The target is a DUF433 domain-containing protein from Halobacteria.

Target sequence: MSSIVRTEDILGGEPRIEGTRIGVRHVAGKVVDAGYAPAYVADQLDISLGAVYEALSYYYDNIEEIRAVERENAETRDRLRESSLQPKEPVS

Starting minibinder sequence: SRDEEIARITYLVLQKIKSEEKRVGRFLSFNEQEAIFQEAKKKYGLSNKDSDIVLDFLIPYAIKR

Predicted complex (target, then binder):
Amino acid sequence: MSSIVRTEDILGGEPRIEGTRIGVRHVAGKVVDAGYAPAYVADQLDISLGAVYEALSYYYDNIEEIRAVERENAETRDRLRESSLQPKEPVS
Amino acid sequence: SRDEEIARITYLVLQKIKSEEKRVGRFLSFNEQEAIFQEAKKKYGLSNKDSDIVLDFLIPYAIKR
Repeated sequence: MSSIVRTEDILGGEPRIEGTRIGVRHVAGKVVDAGYAPAYVADQLDISLGAVYEALSYYYDNIEEIRAVERENAETRDRLRESSLQPKEPVS
Repeated sequence: SRDEEIARITYLVLQKIKSEEKRVGRFLSFNEQEAIFQEAKKKYGLSNKDSDIVLDFLIPYAIKR
């Protein structure tokens, strides 16, 4: 049985599918916002369909929380995209 | 900066995924992509917070294709 859990050092304490690094916001973004079928998302992320529905259940009970978290992460992604326009060779 | 280092590592992970896909002639599964990510996490010593940011780029990449 899949559970939604929070662990401070995984996704900064965001609600996520137990045993994965896949957050509720990741599932909601694909199913609710992008319109992908739940079964397709489950297959593409290698998680059970039950886990997808647990994440969606959490999302619909906590819409403002999940939207706020997604907004913060989108800002981080946008900032990093600006930083990576001219990426440098890694130091190894 | 931390942002530049994370962006550089994210770029390298995505490039390695794309290179492997070109080599094998198919898209990699999320599990295959995650294996590449975990290898990079070890190689570059990413903190959990920084590795979560890298992962946030991989999940959209895995599904958009």

All structures and binding outcomes described here are computational predictions, not measurements.

The first variant carries Glu4→Gln + Asn31→Lys. Binder Glu4, in helix 1, has no stable target contact, while Asn31, in helix 2, lies against target Asp46 and hydrogen-bonds to it through both backbone and side chain. Predicted affinity increases, and this variant becomes the parent for further mutations. Gln4 rests on target Ser83 and hydrogen-bonds to the backbone of Ser83 and Pro87, whereas binder Lys31 keeps only the backbone bond to Asp46. The new amide contacts may explain the gain, but neither mutation is tested alone.

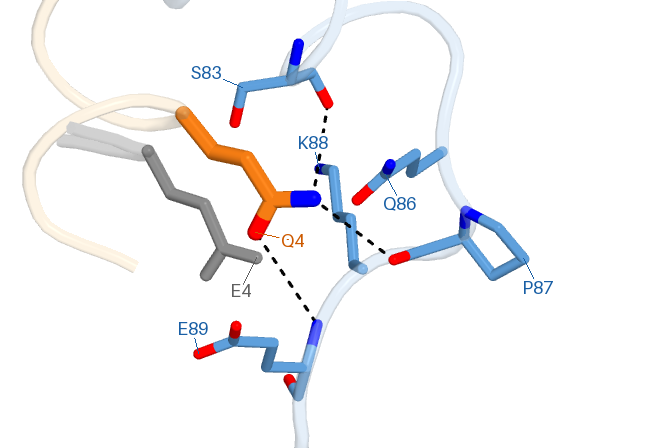
Glu4→Gln near target Ser83 and Gln86 through Glu89, with the old side chain in gray, the new one in orange and target residues in blue. Each close-up shows one of several predicted models, with close polar atoms joined by dashes; the discussion ignores those that don't recur across predictions.

Asn48→Phe replaces a helix 3 residue that only grazes target Asp9. Computed binding goes down sharply, and the parent is kept. The variant cannot be placed reliably on the target, so its contacts are unknown. A bulky aromatic ring may be a poor fit beside this acidic target loop.

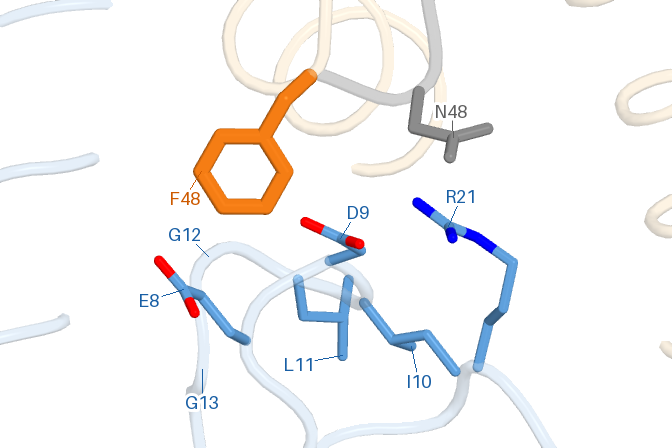
Asn48→Phe beside target residues Glu8 through Gly13 and Arg21.

At the binder's C terminus, Arg65→Gln alters a residue whose backbone hydrogen-bonds to target Tyr40. The mutation is predicted to be tolerated, with essentially no change, and is not carried forward. Gln65 makes the same bond, consistent with a contact that depends little on the side chain.

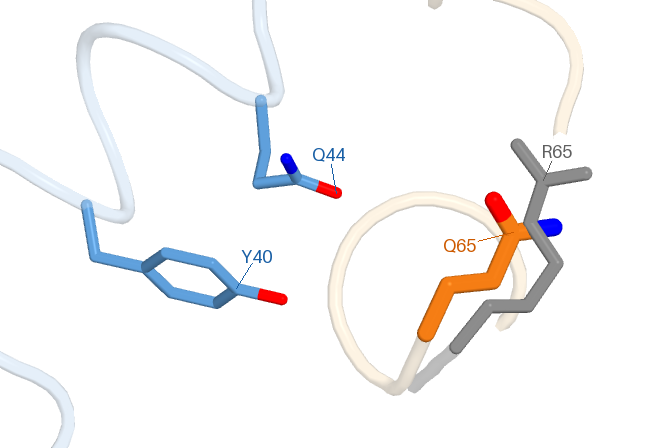
Arg65→Gln with target Tyr40 and Gln44.

Asp56→His changes a helix 3 residue that forms salt bridges with target Arg25 and Arg77, lies against the latter and hydrogen-bonds to target His26. It is predicted to be severely damaging, and Asp56 stays. No dependable binding mode emerges. Histidine is larger and lacks the negative charge, so it probably cannot engage the two arginines as the carboxylate does.

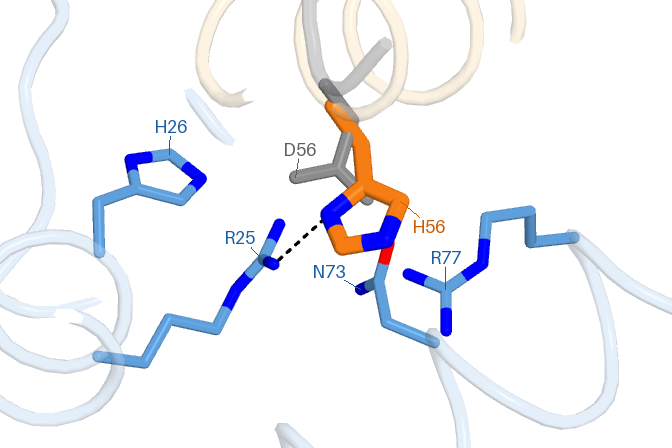
Asp56→His among target Arg25, His26, Asn73 and Arg77.

Ile63→Val shortens a side chain at the end of helix 3 that contacts target Lys30, Tyr36 and Leu45. The variant ranks better and becomes the parent. Val63 touches the same residues, so the contacts do not explain the gain. The smaller branched side chain may simply fit this site more easily.

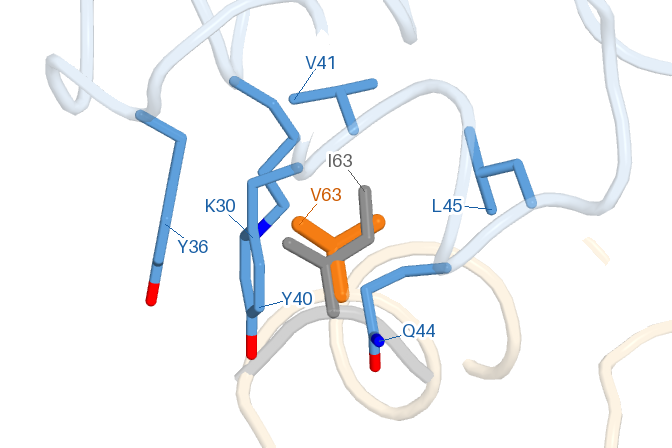
Ile63→Val with target Lys30, Tyr36, Tyr40, Val41, Gln44 and Leu45.

Ser51→Tyr enlarges a helix 3 residue that has only marginal contact with target Arg21. Predicted affinity decreases, and serine is retained. Tyr51 lies against Arg21, and binder Lys31 gains contact with target Asp46. These additions do not account for the decline, although the ring may hinder Arg21 in its polar interactions.

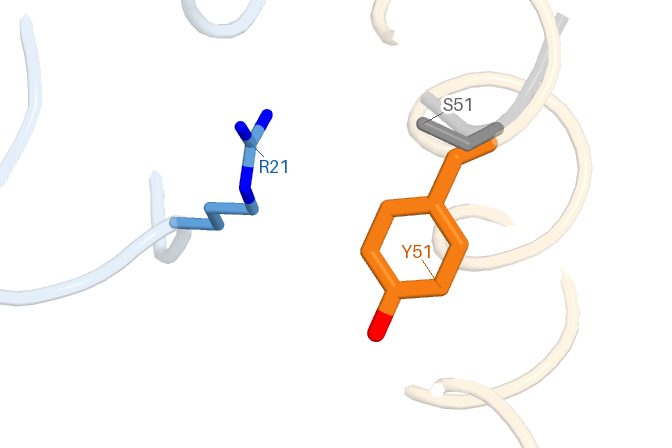
Ser51→Tyr next to target Arg21.

Asp56→Glu + Ala62→Leu alters two helix 3 positions: the aspartate that engages target Arg25, His26 and Arg77, and an alanine that brushes target Gln44 and Leu45. The pair is expected to reduce affinity greatly and is not adopted. The complex is too uncertain for contacts to be assigned. Glutamate preserves the charge but may misplace it, and leucine may crowd its neighbors; the two effects cannot be separated.

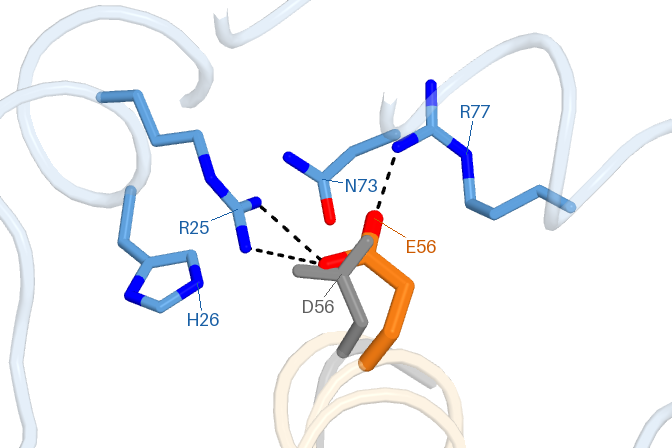
Asp56→Glu with target Arg25, His26, Asn73 and Arg77.

In helix 2, Phe30→Leu removes the ring from a residue that sits against target Ile22, Leu45 and Asp46 and makes a backbone hydrogen bond to Asp46. This variant ranks far worse, leaving the parent unchanged. Its position on the target is unresolved. Since leucine is also hydrophobic, the site probably depends on the reach or flat shape of phenylalanine.

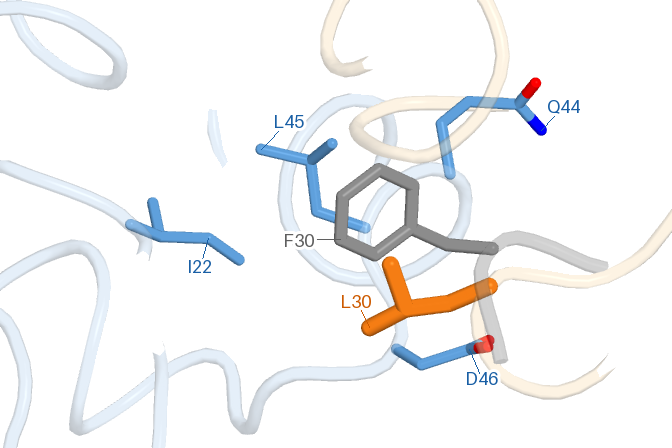
Phe30→Leu, superimposed on the parent's pose, with target Ile22, Gln44, Leu45 and Asp46.

Ile59→His puts a polar ring in helix 3 where isoleucine rests on target His26. Predicted affinity decreases steeply, and the mutation is dropped. No reliable complex is obtained. Histidine probably fails to reproduce the shape and nonpolar surface that isoleucine presents to the target.

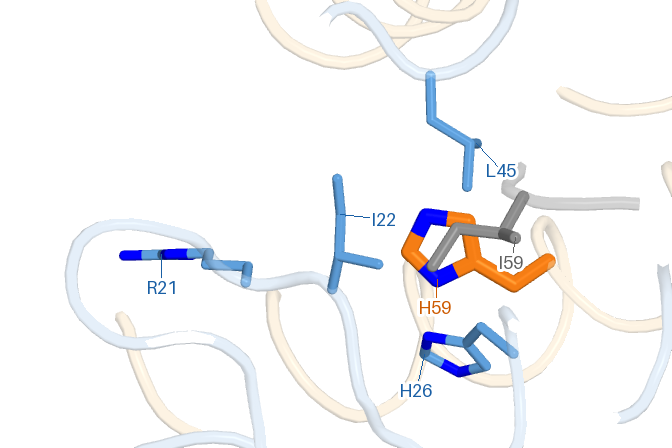
Ile59→His near target Arg21, Ile22, His26 and Leu45.

Asp56→Val substitutes a nonpolar side chain for the partner of target Arg25, His26 and Arg77. Computed binding goes down by a wide margin, so the parent stands. The variant has no well-defined placement. Valine's side chain can form neither salt bridges nor hydrogen bonds, and together with the histidine result this suggests that the basic patch needs a carboxylate.

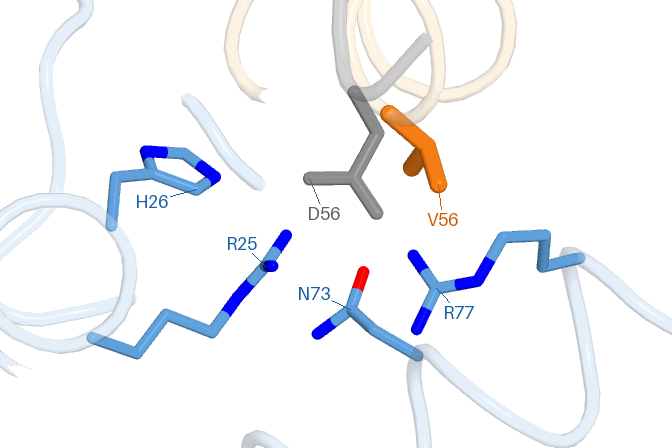
Asp56→Val among target Arg25, His26, Asn73 and Arg77.

Ile59→Phe exchanges the isoleucine facing target His26 for a larger hydrophobic residue. The change is predicted to be highly damaging and is discarded. New contacts cannot be established with confidence. With both histidine and phenylalanine disfavored, polarity alone is an unlikely explanation, and the position seems to need a compact aliphatic shape.

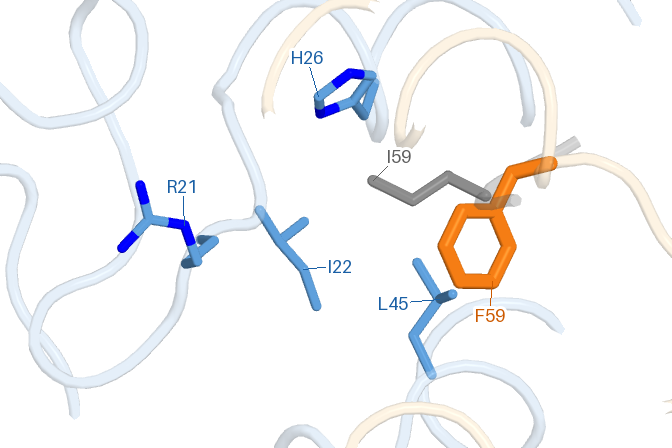
Ile59→Phe, overlaid on the parent's pose, with target Arg21, Ile22, His26 and Leu45.

Asp3→Asn neutralizes a helix 1 residue that touches target Arg79 and Leu80 and forms a salt bridge with Arg79. The variant ranks much worse, and Asp3 is kept. Asn3 still meets Leu80 but loses Arg79 altogether, while binder Lys31 picks up contact with target Asp46. Because aspartate and asparagine are nearly the same size, the lost charge pairing is the likely cause.

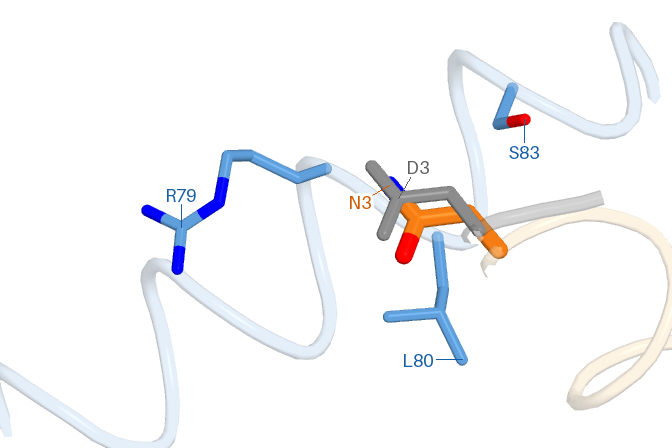
Asp3→Asn with target Arg79, Leu80 and Ser83.

Ile53→Ser + Ile59→Met replaces two helix 3 isoleucines, the first lying against target Thr76 and Leu80 and the second against target His26. Predicted affinity decreases greatly, and neither mutation is retained. The binding mode is uncertain. Serine gives up nonpolar surface and methionine trades a branched side chain for a flexible one, so either or both could be responsible.

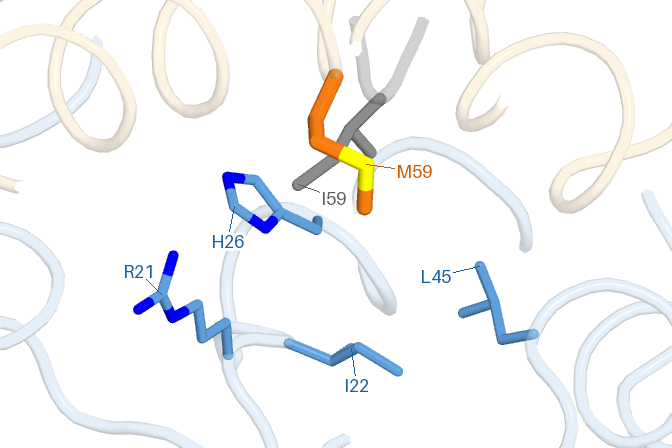
Ile59→Met beside target Arg21, Ile22, His26 and Leu45.

Ala62→Glu introduces a charge where binder alanine lightly contacts target Gln44 and Leu45. It is expected to reduce affinity severely, and alanine remains. No trustworthy arrangement of the two chains results. The sparse contacts of alanine may reflect its small size more than any free space, and a longer, charged side chain could be crowded or partly buried here.

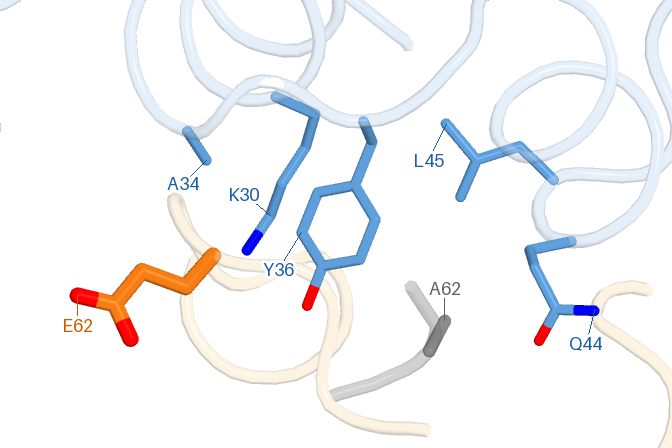
Ala62→Glu, placed in the parent's pose, with target Lys30, Ala34, Tyr36, Gln44 and Leu45.

Phe57→Tyr adds a hydroxyl to the helix 3 ring that nestles against target Arg77, Leu80 and Arg81. Computed binding goes down steeply, and the parent is retained. Tyr57 keeps Arg77 but loses Leu80 and Arg81, and both it and binder Tyr11 now touch target Pro87. Binder Gln4 and Asp56 also lose their packing against target Ser83 and Arg77, respectively. The hydroxyl probably does not fit the original site, displacing the ring and disturbing its surroundings.

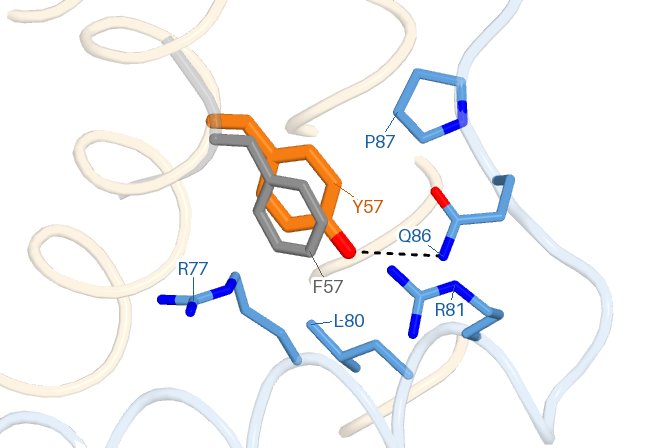
Phe57→Tyr with target Arg77, Leu80, Arg81, Gln86 and Pro87.

Ser29→Lys + Ala62→Thr changes a binder loop serine that skims target Asp46 and the alanine bordering target Gln44 and Leu45. The variant ranks worse and is set aside. Both new residues remain in only faint contact with the same partners, which leaves the decline unexplained. A preference for a small residue at position 62 would fit the other variants there, but Lys29 may also contribute.

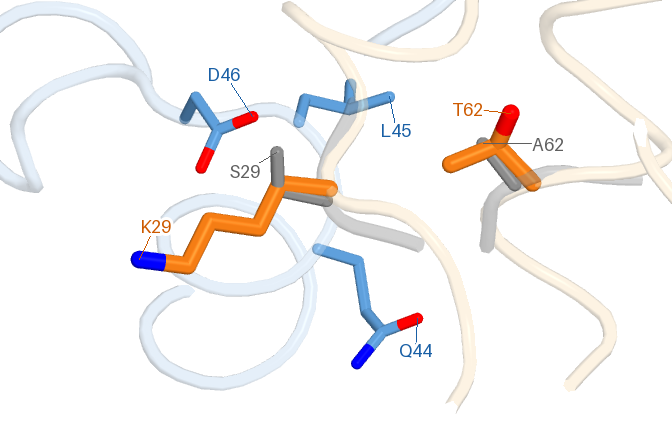
Ser29→Lys + Ala62→Thr near target Gln44, Leu45 and Asp46.

Lys64→Glu reverses a charge in the binder's C-terminal loop, where lysine makes little contact with target Tyr36 and Tyr40. Predicted affinity increases greatly, and the variant becomes the parent. Glu64 forms a salt bridge with target Lys30 and lies against Tyr36. Nearby, binder Pro60 now meets Lys30, and the backbones of binder Ala62 and Val63 hydrogen-bond to target Gln44 and Tyr40, respectively. The complementary charge appears to draw this whole end of the binder onto the target.

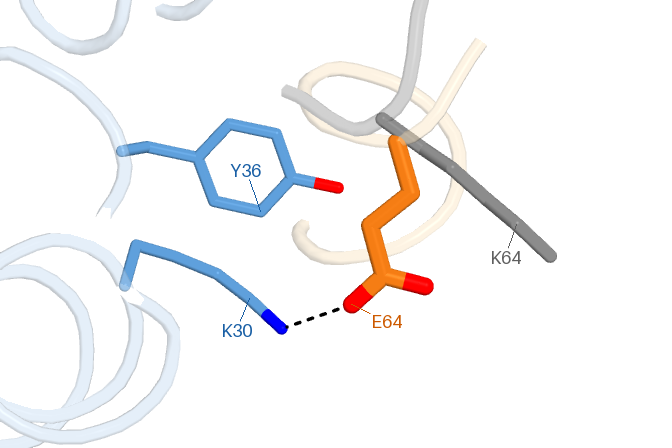
Lys64→Glu with target Lys30 and Tyr36.

Phe37→Glu replaces a helix 2 ring that scarcely reaches target Arg21. The mutation is predicted to be advantageous and is carried forward. Glu37 forms a salt bridge with Arg21, binder Ser51 hydrogen-bonds to that arginine through backbone and side chain, and binder Lys41 no longer holds a like charge beside it. Better accommodation of Arg21 seems to outweigh several possible costs: binder Phe30 and Ile53 lose packing against target Asp46 and Leu80, respectively, and binder Arg8 comes close to the similarly charged target Lys88.

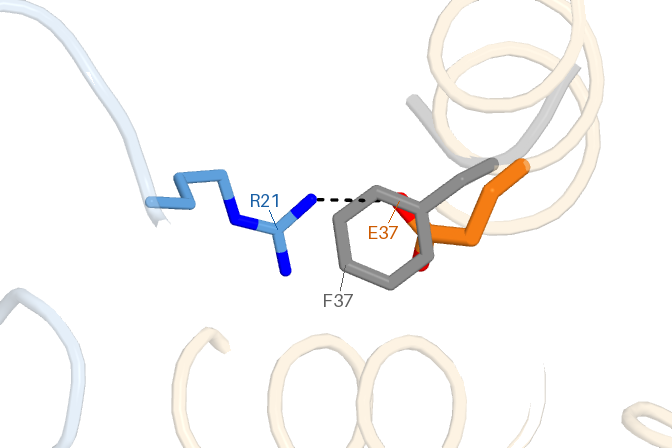
Phe37→Glu next to target Arg21.

The best design overall carries Glu4→Gln + Asn31→Lys + Phe37→Glu + Ile63→Val + Lys64→Glu. It ranks far better than the starting design, and its interface is predicted with confidence.

Final sequence: SRDQEIARITYLVLQKIKSEEKRVGRFLSFKEQEAIEQEAKKKYGLSNKDSDIVLDFLIPYAVER

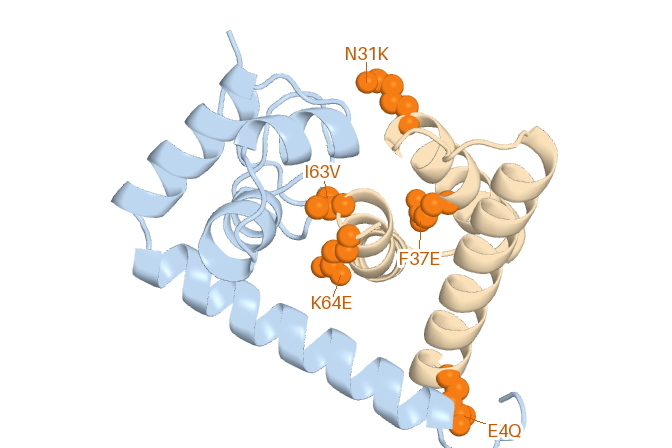
The whole final complex, with the target in pale blue, the binder in pale orange and the side chains that differ from the start as orange spheres.

Against this target, the predictions favor acidic binder residues placed opposite particular basic ones. Binder Asp56 pairs with target Arg25 and Arg77, Asp3 with Arg79, Glu37 and Asp52 with Arg21, and Glu64 with Lys30. Placement appears to matter more than net charge, since glutamate at binder position 62 is strongly disfavored.

The predictions also favor closely fitted nonpolar side chains: phenylalanine at binder position 30 against target Ile22 and Leu45, phenylalanine at 57 against Arg77, Leu80 and Arg81, isoleucine at 59 against His26 and Leu45, and valine at 63 among Lys30, Tyr36, Tyr40 and Leu45. Binder Ile6 and Ile53 add packing on target Leu80 and Thr76, and binder Gln4 hydrogen-bonds to the backbone of the target's C-terminal segment, although none of these is tested alone. The binder's own C-terminal backbone engages target Tyr40 and Gln44, with either arginine or glutamine accepted at position 65.

The changes to avoid, according to these predictions, are loss of the charge at binder position 3 or 56, aromatic rings at 48, 51 or 59, and probably any enlargement of Ala62. Even conservative replacements of the interface phenylalanines, leucine at 30 or tyrosine at 57, are expected to reduce affinity greatly.